# Redesigning a minibinder for a BLUF domain protein

The target is a BLUF domain-containing protein from an unclassified Dokdonia. Its binding site combines a helix near the C-terminus with neighbouring strands.

Target sequence: MGSNMILGELFKWIRRSPKRFKTVCYISEHTSNLTHPKLSILLKKSQNYNINHSVNGVLISASNRFFQILEGEENEINELFERIQADDRHTNIIKLFNTTIDRPFFSSYNSSFRVGLGSDEINEINKYLSITANHPFEANVVGILNSMALSARLA

Starting binder, 90 residues: SSEEVLRAIDEIEEVLKELIRESGGGERENYEGLLEFIREQKENYKNILEFVRRNEDDPDMAENVRSWRAVLAMMAKDYFELLEELRALV

This is the structural model for those sequences.
């Protein structure tokens, strides 16, 4: 075992093996009145909440849309997604996938929750996903991410 | 229909090429960036359409197909709106 896997961390990881991980991915449209400063605050608050609740993934905003991947313990993700669906800061939510998996996309020590609002931040998120995800996302999902990065450059 | 959407994307590309020929400086760079974007969008649209067509008769994929059809509709709305904006410039 490497130096990143201390005995306490390994024991905690083993004890969590019976729990299911769930991954949800969606795209949605902003409602009106989301200014850039308000959007920046929203993304930061979402990041802090998700990190504190052991939720990994990304939240990206470009072209008046949100794109989000959420991964964590199944009950936590179910409750979180219900709150997201009820949130009046976006509408027209389209789930791109919603799966229970034995092997999570985000299980490395450095997995976290990342947010991106501008072209540079979204490009760093693409880099983060390529390094951190344990297996590839569907090609169509990758296509959406690439499109949002380009859209952010043009804004 | 998907055929109408693909024709709209092709027309966006042709209008952008005309605008690029008639512009310079930062305006040209903006149109060139938009042309790159629409070309990627065309490939994304085609890939999603292929996924939907391949899976539309699979009952296990029904929810997934519905979601990606909704994405195709969302993209189509964007392309028709963009085309209208570009037509006003020529």
């Amino acid at each position: 075992m490497g130096s990143n896997m201390i005995l306490g961390e390994l024991f905690k990881w083993i004890r969590r093996s019976p729990k299911r991980f769930k991954t949800v991915c969606y795209i949605s449209e902003h409602t009106s009145n989301l200014t850039h400063p308000k959007l920046s605050i929203l993304l930061k608050k979402s990041q802090n909440y998700n990190i504190n609740h052991s939720v990994n993934g990304v939240l990206i905003s470009a072209s008046n849309r949100f794109f989000q991947i959420l991964e964590g313990e199944e009950n936590e993700i179910n409750e979180l997604f219900e709150r997201i669906q009820a949130d009046d800061r976006h509408t027209n939510i389209i789930k791109l996938f919603n799966t229970t998996i034995d092997r999570p996309f985000f299980s490395s020590y450095n997995s976290s929750f990342r947010v991106g609002l501008g072209s540079d931040e979204i490009n760093e998120i693409n880099k983060y996903l390529s390094i951190t995800a344990n297996h590839p996302f569907e090609a169509n999902v990758v296509g959406i991410l690439n499109s949002m990065a380009l859209s952010a450059r043009l804004a | 229909s998907s055929e109408e959407v693909l024709r709209a994307i092709d027309e966006i590309e042709e209008v952008l090429k005309e605008l690029i020929r008639e512009s310079g400086g930062g305006e040209r760079e903006n149109y060139e960036g938009l042309l790159e974007f629409i070309r990627e969008q065309k490939e994304n649209y085609k890939n999603i359409l292929e996924f939907v067509r391949r899976n539309e008769d699979d009952p296990d994929m029904a929810e997934n197909v519905r979601s990606w059809r909704a994405v195709l509709a969302m993209m189509a709305k964007d392309y028709f709106e963009l085309l209208e904006e570009l037509r006003a410039l020529v």

All structures and outcomes here come from computer prediction, not from experiments. Each round makes replacements in the binder and compares the result with the reference, the best design so far.

## Round 1: E40R+Q41D+A70F

What follows from two charge changes in helix 2 and a larger residue in helix 3?

Prediction: The variant is far inferior by the score. In the reference, E40 lies against target N146 and L150, Q41 hydrogen-bonds to target S147, and A70 meets target I94. The variant cannot be placed reliably, and no single replacement can be blamed.

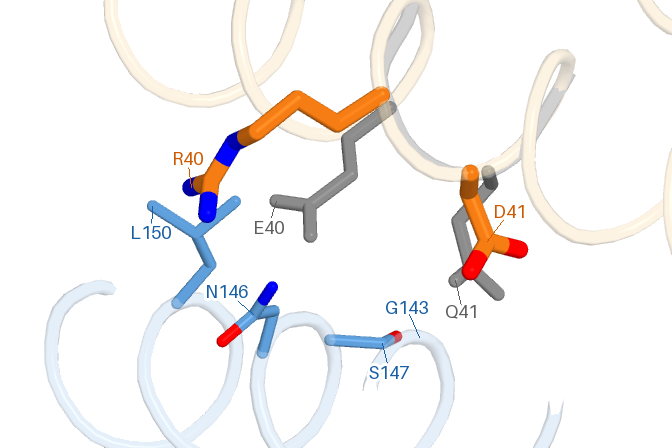
Q41D and E40R laid onto the reference pose near N146, S147 and L150, with old side chains gray, new ones orange and target residues blue. Only one of the repeated predictions is pictured each time, with dashes for its possible hydrogen bonds; some don't hold up in repeat predictions, and the text doesn't count them.

## Round 2: N30R+F51W+W68F

How does the binder fare with arginine at 30 and two different aromatics?

Prediction: The set is helpful and becomes the reference. In helix 3, W68 touched target L96, N140, V141 and I144, whereas F68 keeps only I144. In helix 2, R30 and W51 merely graze the target. The binder shifts, moving its F37 from target S151 and L154 toward A149 and R153. The new seating may matter, but credit is shared.

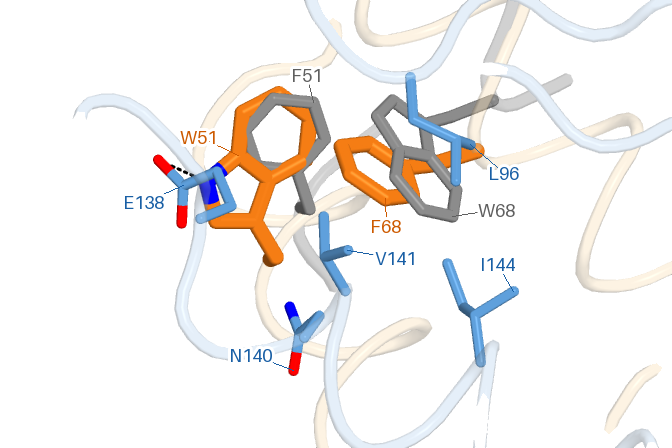
W68F and F51W beside target L96, N140 and I144.

## Round 3: R30V+I38T+N44Q

What do three replacements along helix 2 bring?

Prediction: This design is inferior by the score. V30 and T38 lose faint contacts with target A155 and L150, respectively, while Q44 rests on target G143 as N44 did. Binder F37 also leaves target A149, so several small losses may add up.

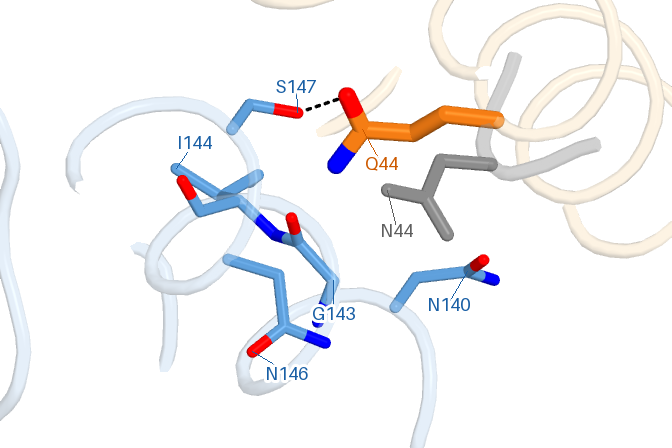
N44Q near target G143, N146 and S147.

## Round 4: M74G

What happens with glycine in helix 3?

Prediction: It is very harmful, leaving no dependable pose. M74 lay across target I27 and R65. Glycine removes that nonpolar side chain and probably loosens the helix too.

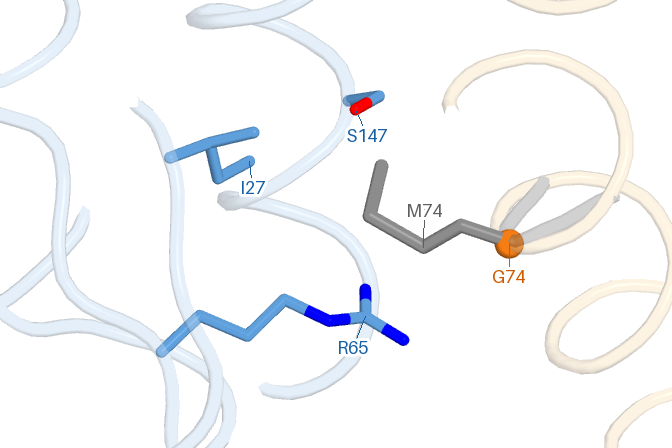
M74G laid onto the reference pose by target I27 and R65.

## Round 5: D78S

How does serine compare with aspartate here?

Prediction: Serine is far inferior by the score, and the binder's placement becomes uncertain. D78, in helix 3, formed a salt bridge with target R65 and touched L150. A neutral hydroxyl cannot supply that charge pairing, which likely helps anchor the helix.

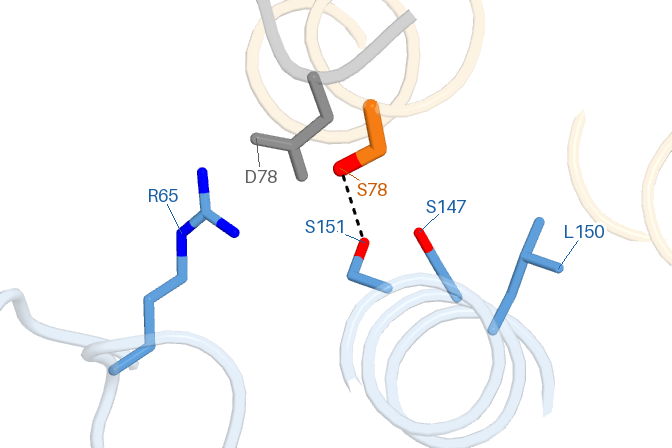
D78S near target R65 and L150.

## Round 6: I48P+S67D+F68Y

What comes of changing helices 2 and 3 together?

Prediction: The combination is strongly harmful. Binder positions 48 and 68 both lose target I144, with Y68 meeting L96 and N140 instead. D67 touches target I94 but lacks S67's hydrogen bond to the K95 backbone. Proline may also distort helix 2.

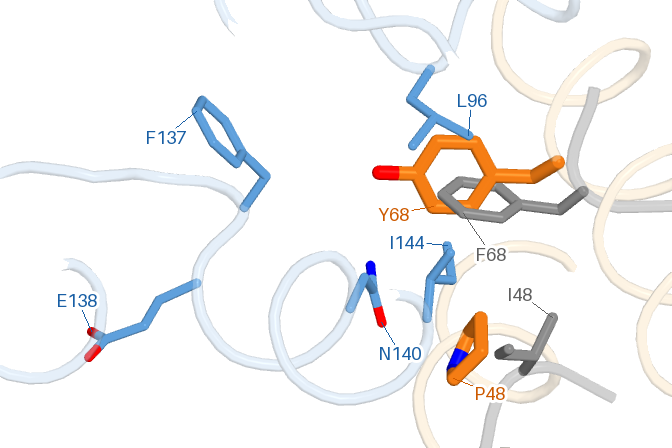
F68Y and I48P around target L96, N140 and I144.

## Round 7: E40K

Does reversing this charge matter?

Prediction: The reversal is harmless but brings no gain, so the reference stays. E40 only brushed target N146, and K40 makes no lasting contact, suggesting that charge matters little here in this pose.

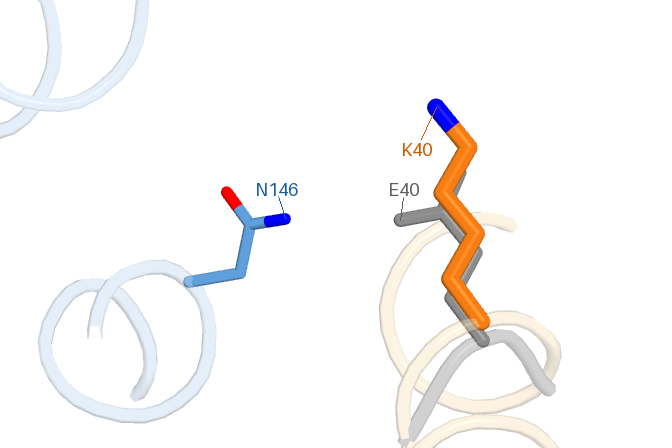
E40K beside target N146.

## Round 8: F37L

What does leucine do in place of this helix 2 ring?

Prediction: The score ranks it far inferior. F37 covered target A149, L150 and R153, while L37 reaches only the latter two. Binder I48 also loses target I144. A broad, flat ring seems to seat the helix better.

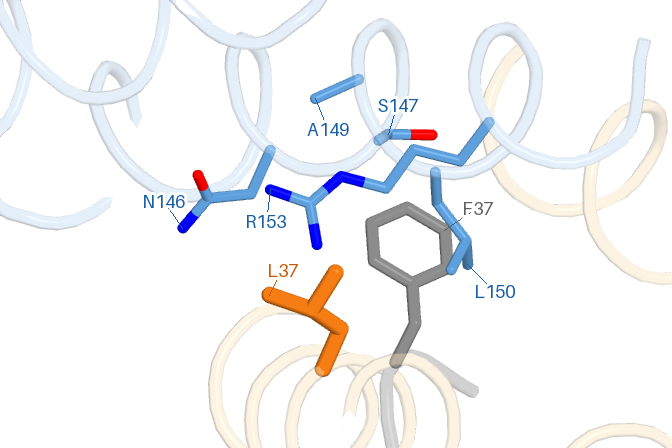
F37L by target A149, L150 and R153.

## Round 9: N64S

What is the effect of a smaller polar residue in helix 3?

Prediction: Serine is superior by the score and joins the reference. Neither N64 nor S64 touches the target consistently at this stage, so contacts do not explain the gain.

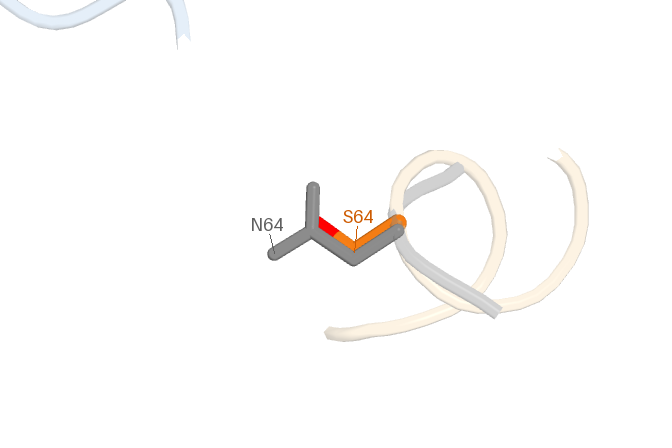
N64S, with no target residue close enough to be drawn.

## Round 10: V15L+F37L+D78L

How do three leucines, one per helix, perform?

Prediction: Together they are very harmful. Position 15 stays off the interface, and L37 again misses target A149. L78 touches target S147, L150 and S151 but gives up the R65 salt bridge. The added nonpolar contact apparently cannot offset the losses.

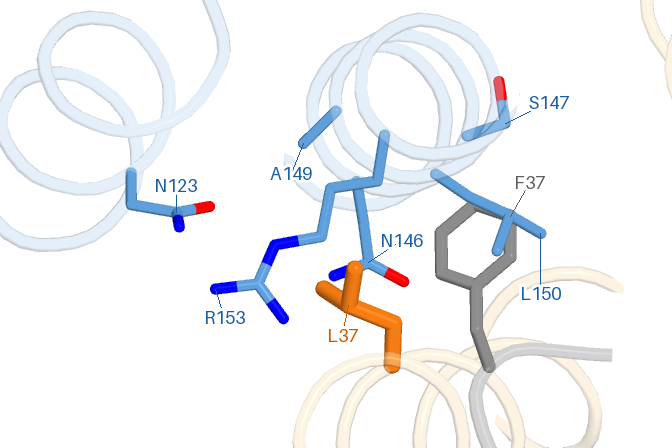
F37L near target A149, L150 and R153.

## Round 11: L34D+I48L+V71L

What happens with a new acid and two nonpolar swaps?

Prediction: The result is far inferior by the score. D34, in helix 2, gains a salt bridge to target R153. However, L48 loses target I144, as does binder F68, and L71 in helix 3 trades target I94 for L96. Disturbed packing may outweigh the new charge pair.

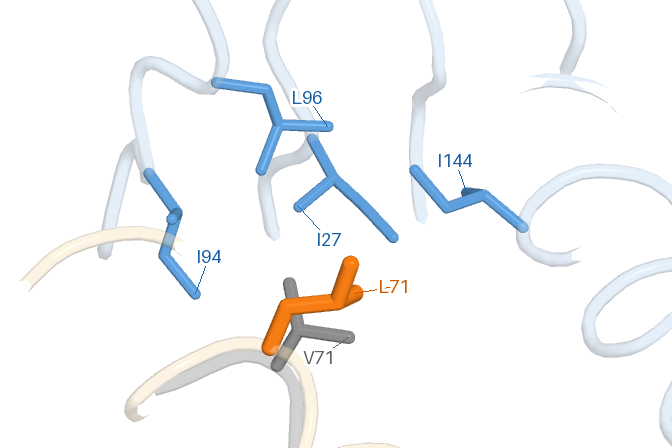
V71L among target I94, L96 and I144.

## Round 12: Q41T+I48N+D78Y

How does the design respond to two small polar residues and a tyrosine?

Prediction: The set is severely harmful, with no trustworthy pose. Q41 had met target S147, I48 target N140 and I144, and D78 target R65. Losing the salt bridge could suffice, but the effects cannot be separated.

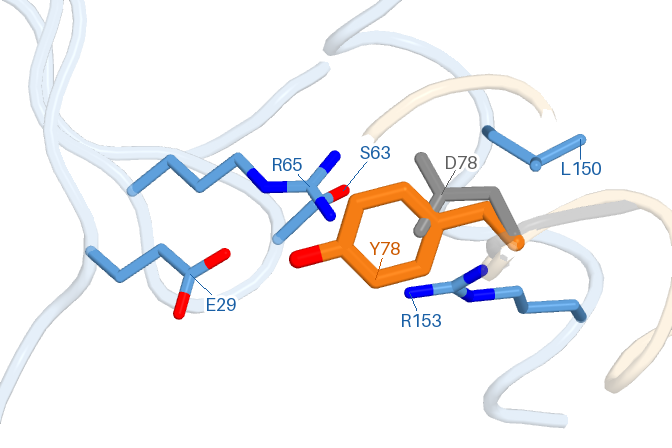
D78Y laid onto the reference pose near target R65, L150 and R153.

## Round 13: D78E

What difference does one extra methylene make?

Prediction: Glutamate is far inferior by the score and yields no convincing complex. The negative charge remains, so the pairing with target R65 seems to depend on aspartate's shorter reach as well.

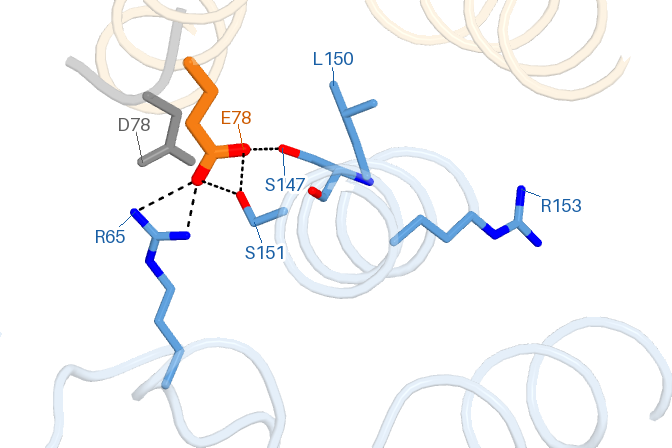
D78E near target R65, S147 and L150.

## Round 14: F68Q+E81V+L82W

What follows from three replacements along helix 3?

Prediction: They are highly harmful, and the pose is unresolved. F68 had rested on target I144, L82 grazed target L150, and E81 had no stable partner. Polar glutamine may suit I144 poorly, or tryptophan may crowd the interface.

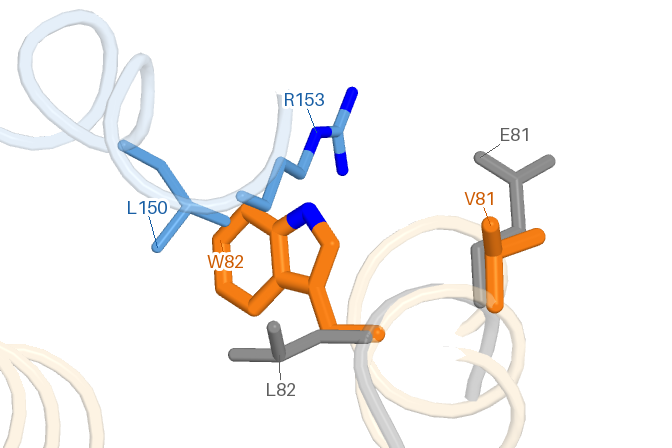
L82W and E81V laid onto the reference pose by target L150 and R153.

## Round 15: L82F

How does phenylalanine alone fare at this position?

Prediction: By the score, it is far inferior. F82 gains packing against target L150 and L154, but binder F37, Q41 and I48 lose target A149, S147 and I144, respectively. Binder K77 also nears the like-charged target R65. The ring may lever the binder out of its seat.

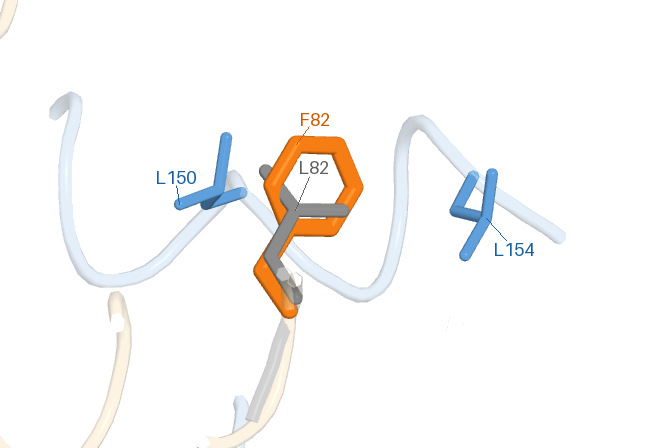
L82F by target L150 and L154, with the old binder laid onto the new pose.

## Round 16: R30H+I48L+L82F

What if two helix 2 replacements accompany that phenylalanine?

Prediction: This too is very harmful. F82 again meets target L150 and L154. H30 exchanges contact with target A155 for a glancing one with R153, L48 loses target I144, and binder V71 leaves target I94. F82 alone could account for the drop.

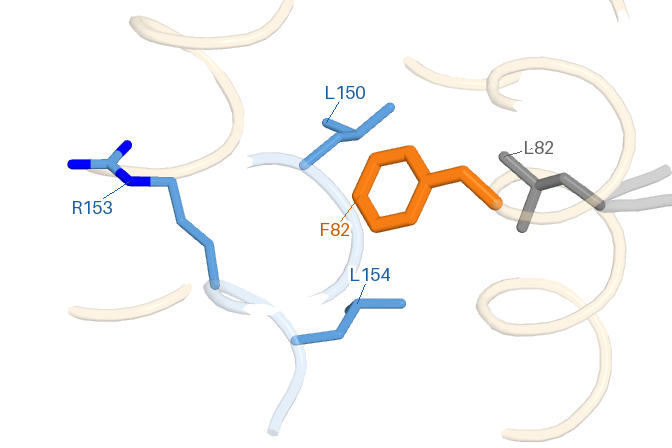
L82F near target L150, R153 and L154.

## Round 17: R30H+E63T+V71K

How do histidine, threonine and lysine work together?

Prediction: The variant is far inferior by the score and has no reliable placement. R30 had touched target A155, and E63 in helix 3 had paired with target K95. T63 cannot form that salt bridge, and K71 puts a charge where valine met nonpolar target I94 and I144. Either could be costly.

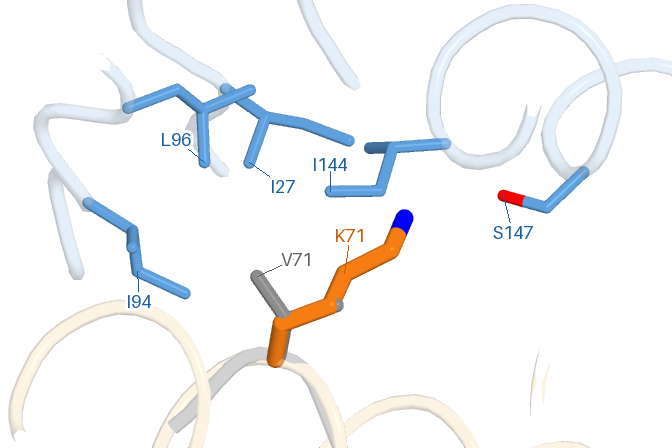
V71K laid onto the reference pose near target I94, L96 and I144.

## Round 18: Q41L+S67G+A70K

What do leucine in helix 2 and glycine and lysine in helix 3 bring?

Prediction: The trio is helpful and becomes the reference. Where Q41 touched target S147, L41 lies against N146 and L150, and binder E40 and N44 gain hydrogen bonds to N146. G67 gives up the bond to the target K95 backbone, while K70 retains target I94. Nonpolar contact with L150 plausibly helps, though no replacement is tested alone.

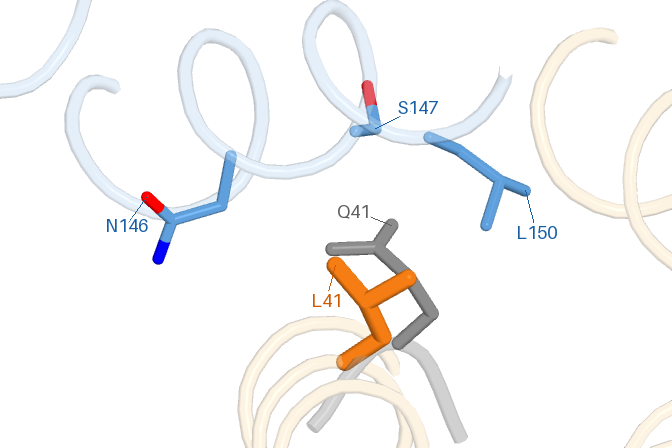
Q41L beside target N146, S147 and L150.

## The resulting design

The best design carries N30R+Q41L+F51W+N64S+S67G+W68F+A70K. It is far superior to the start by the score, with a confidently predicted interface.

Final sequence: SSEEVLRAIDEIEEVLKELIRESGGGERERYEGLLEFIRELKENYKNILEWVRRNEDDPDMAESVRGFRKVLAMMAKDYFELLEELRALV

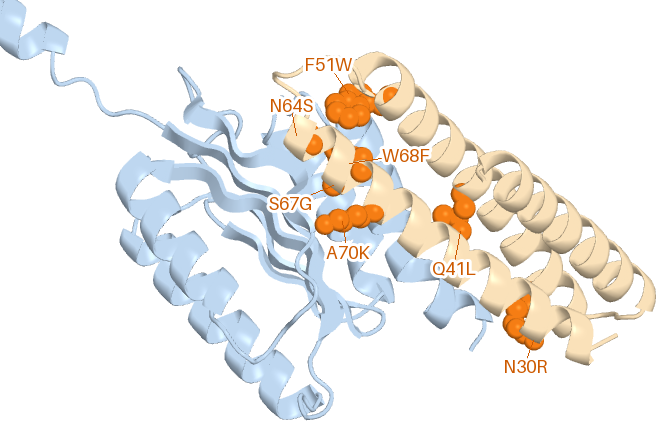
The whole final complex, with the target pale blue, the binder pale orange and side chains that differ from the start as orange spheres.

## What this target wants

The predictions most clearly favor three binder residues, each tested alone: aromatic F37 over target A149, L150 and R153; long, nonpolar M74 across target I27 and R65; and short, acidic D78 paired with R65.

With less direct evidence, they favor nonpolar L41 against target L150, I48 and W51 by N140, and F68 and V71 against I144. Small, polar S64 helps, and in the final model it hydrogen-bonds to the target L96 backbone. Position 40 tolerated either charge when tested alone.

The predictions argue against leucine at 37, glycine at 74, changing even the length of D78, and aromatic bulk at 82. They favor preserving the fit of both helices, since a new contact often comes at the cost of others.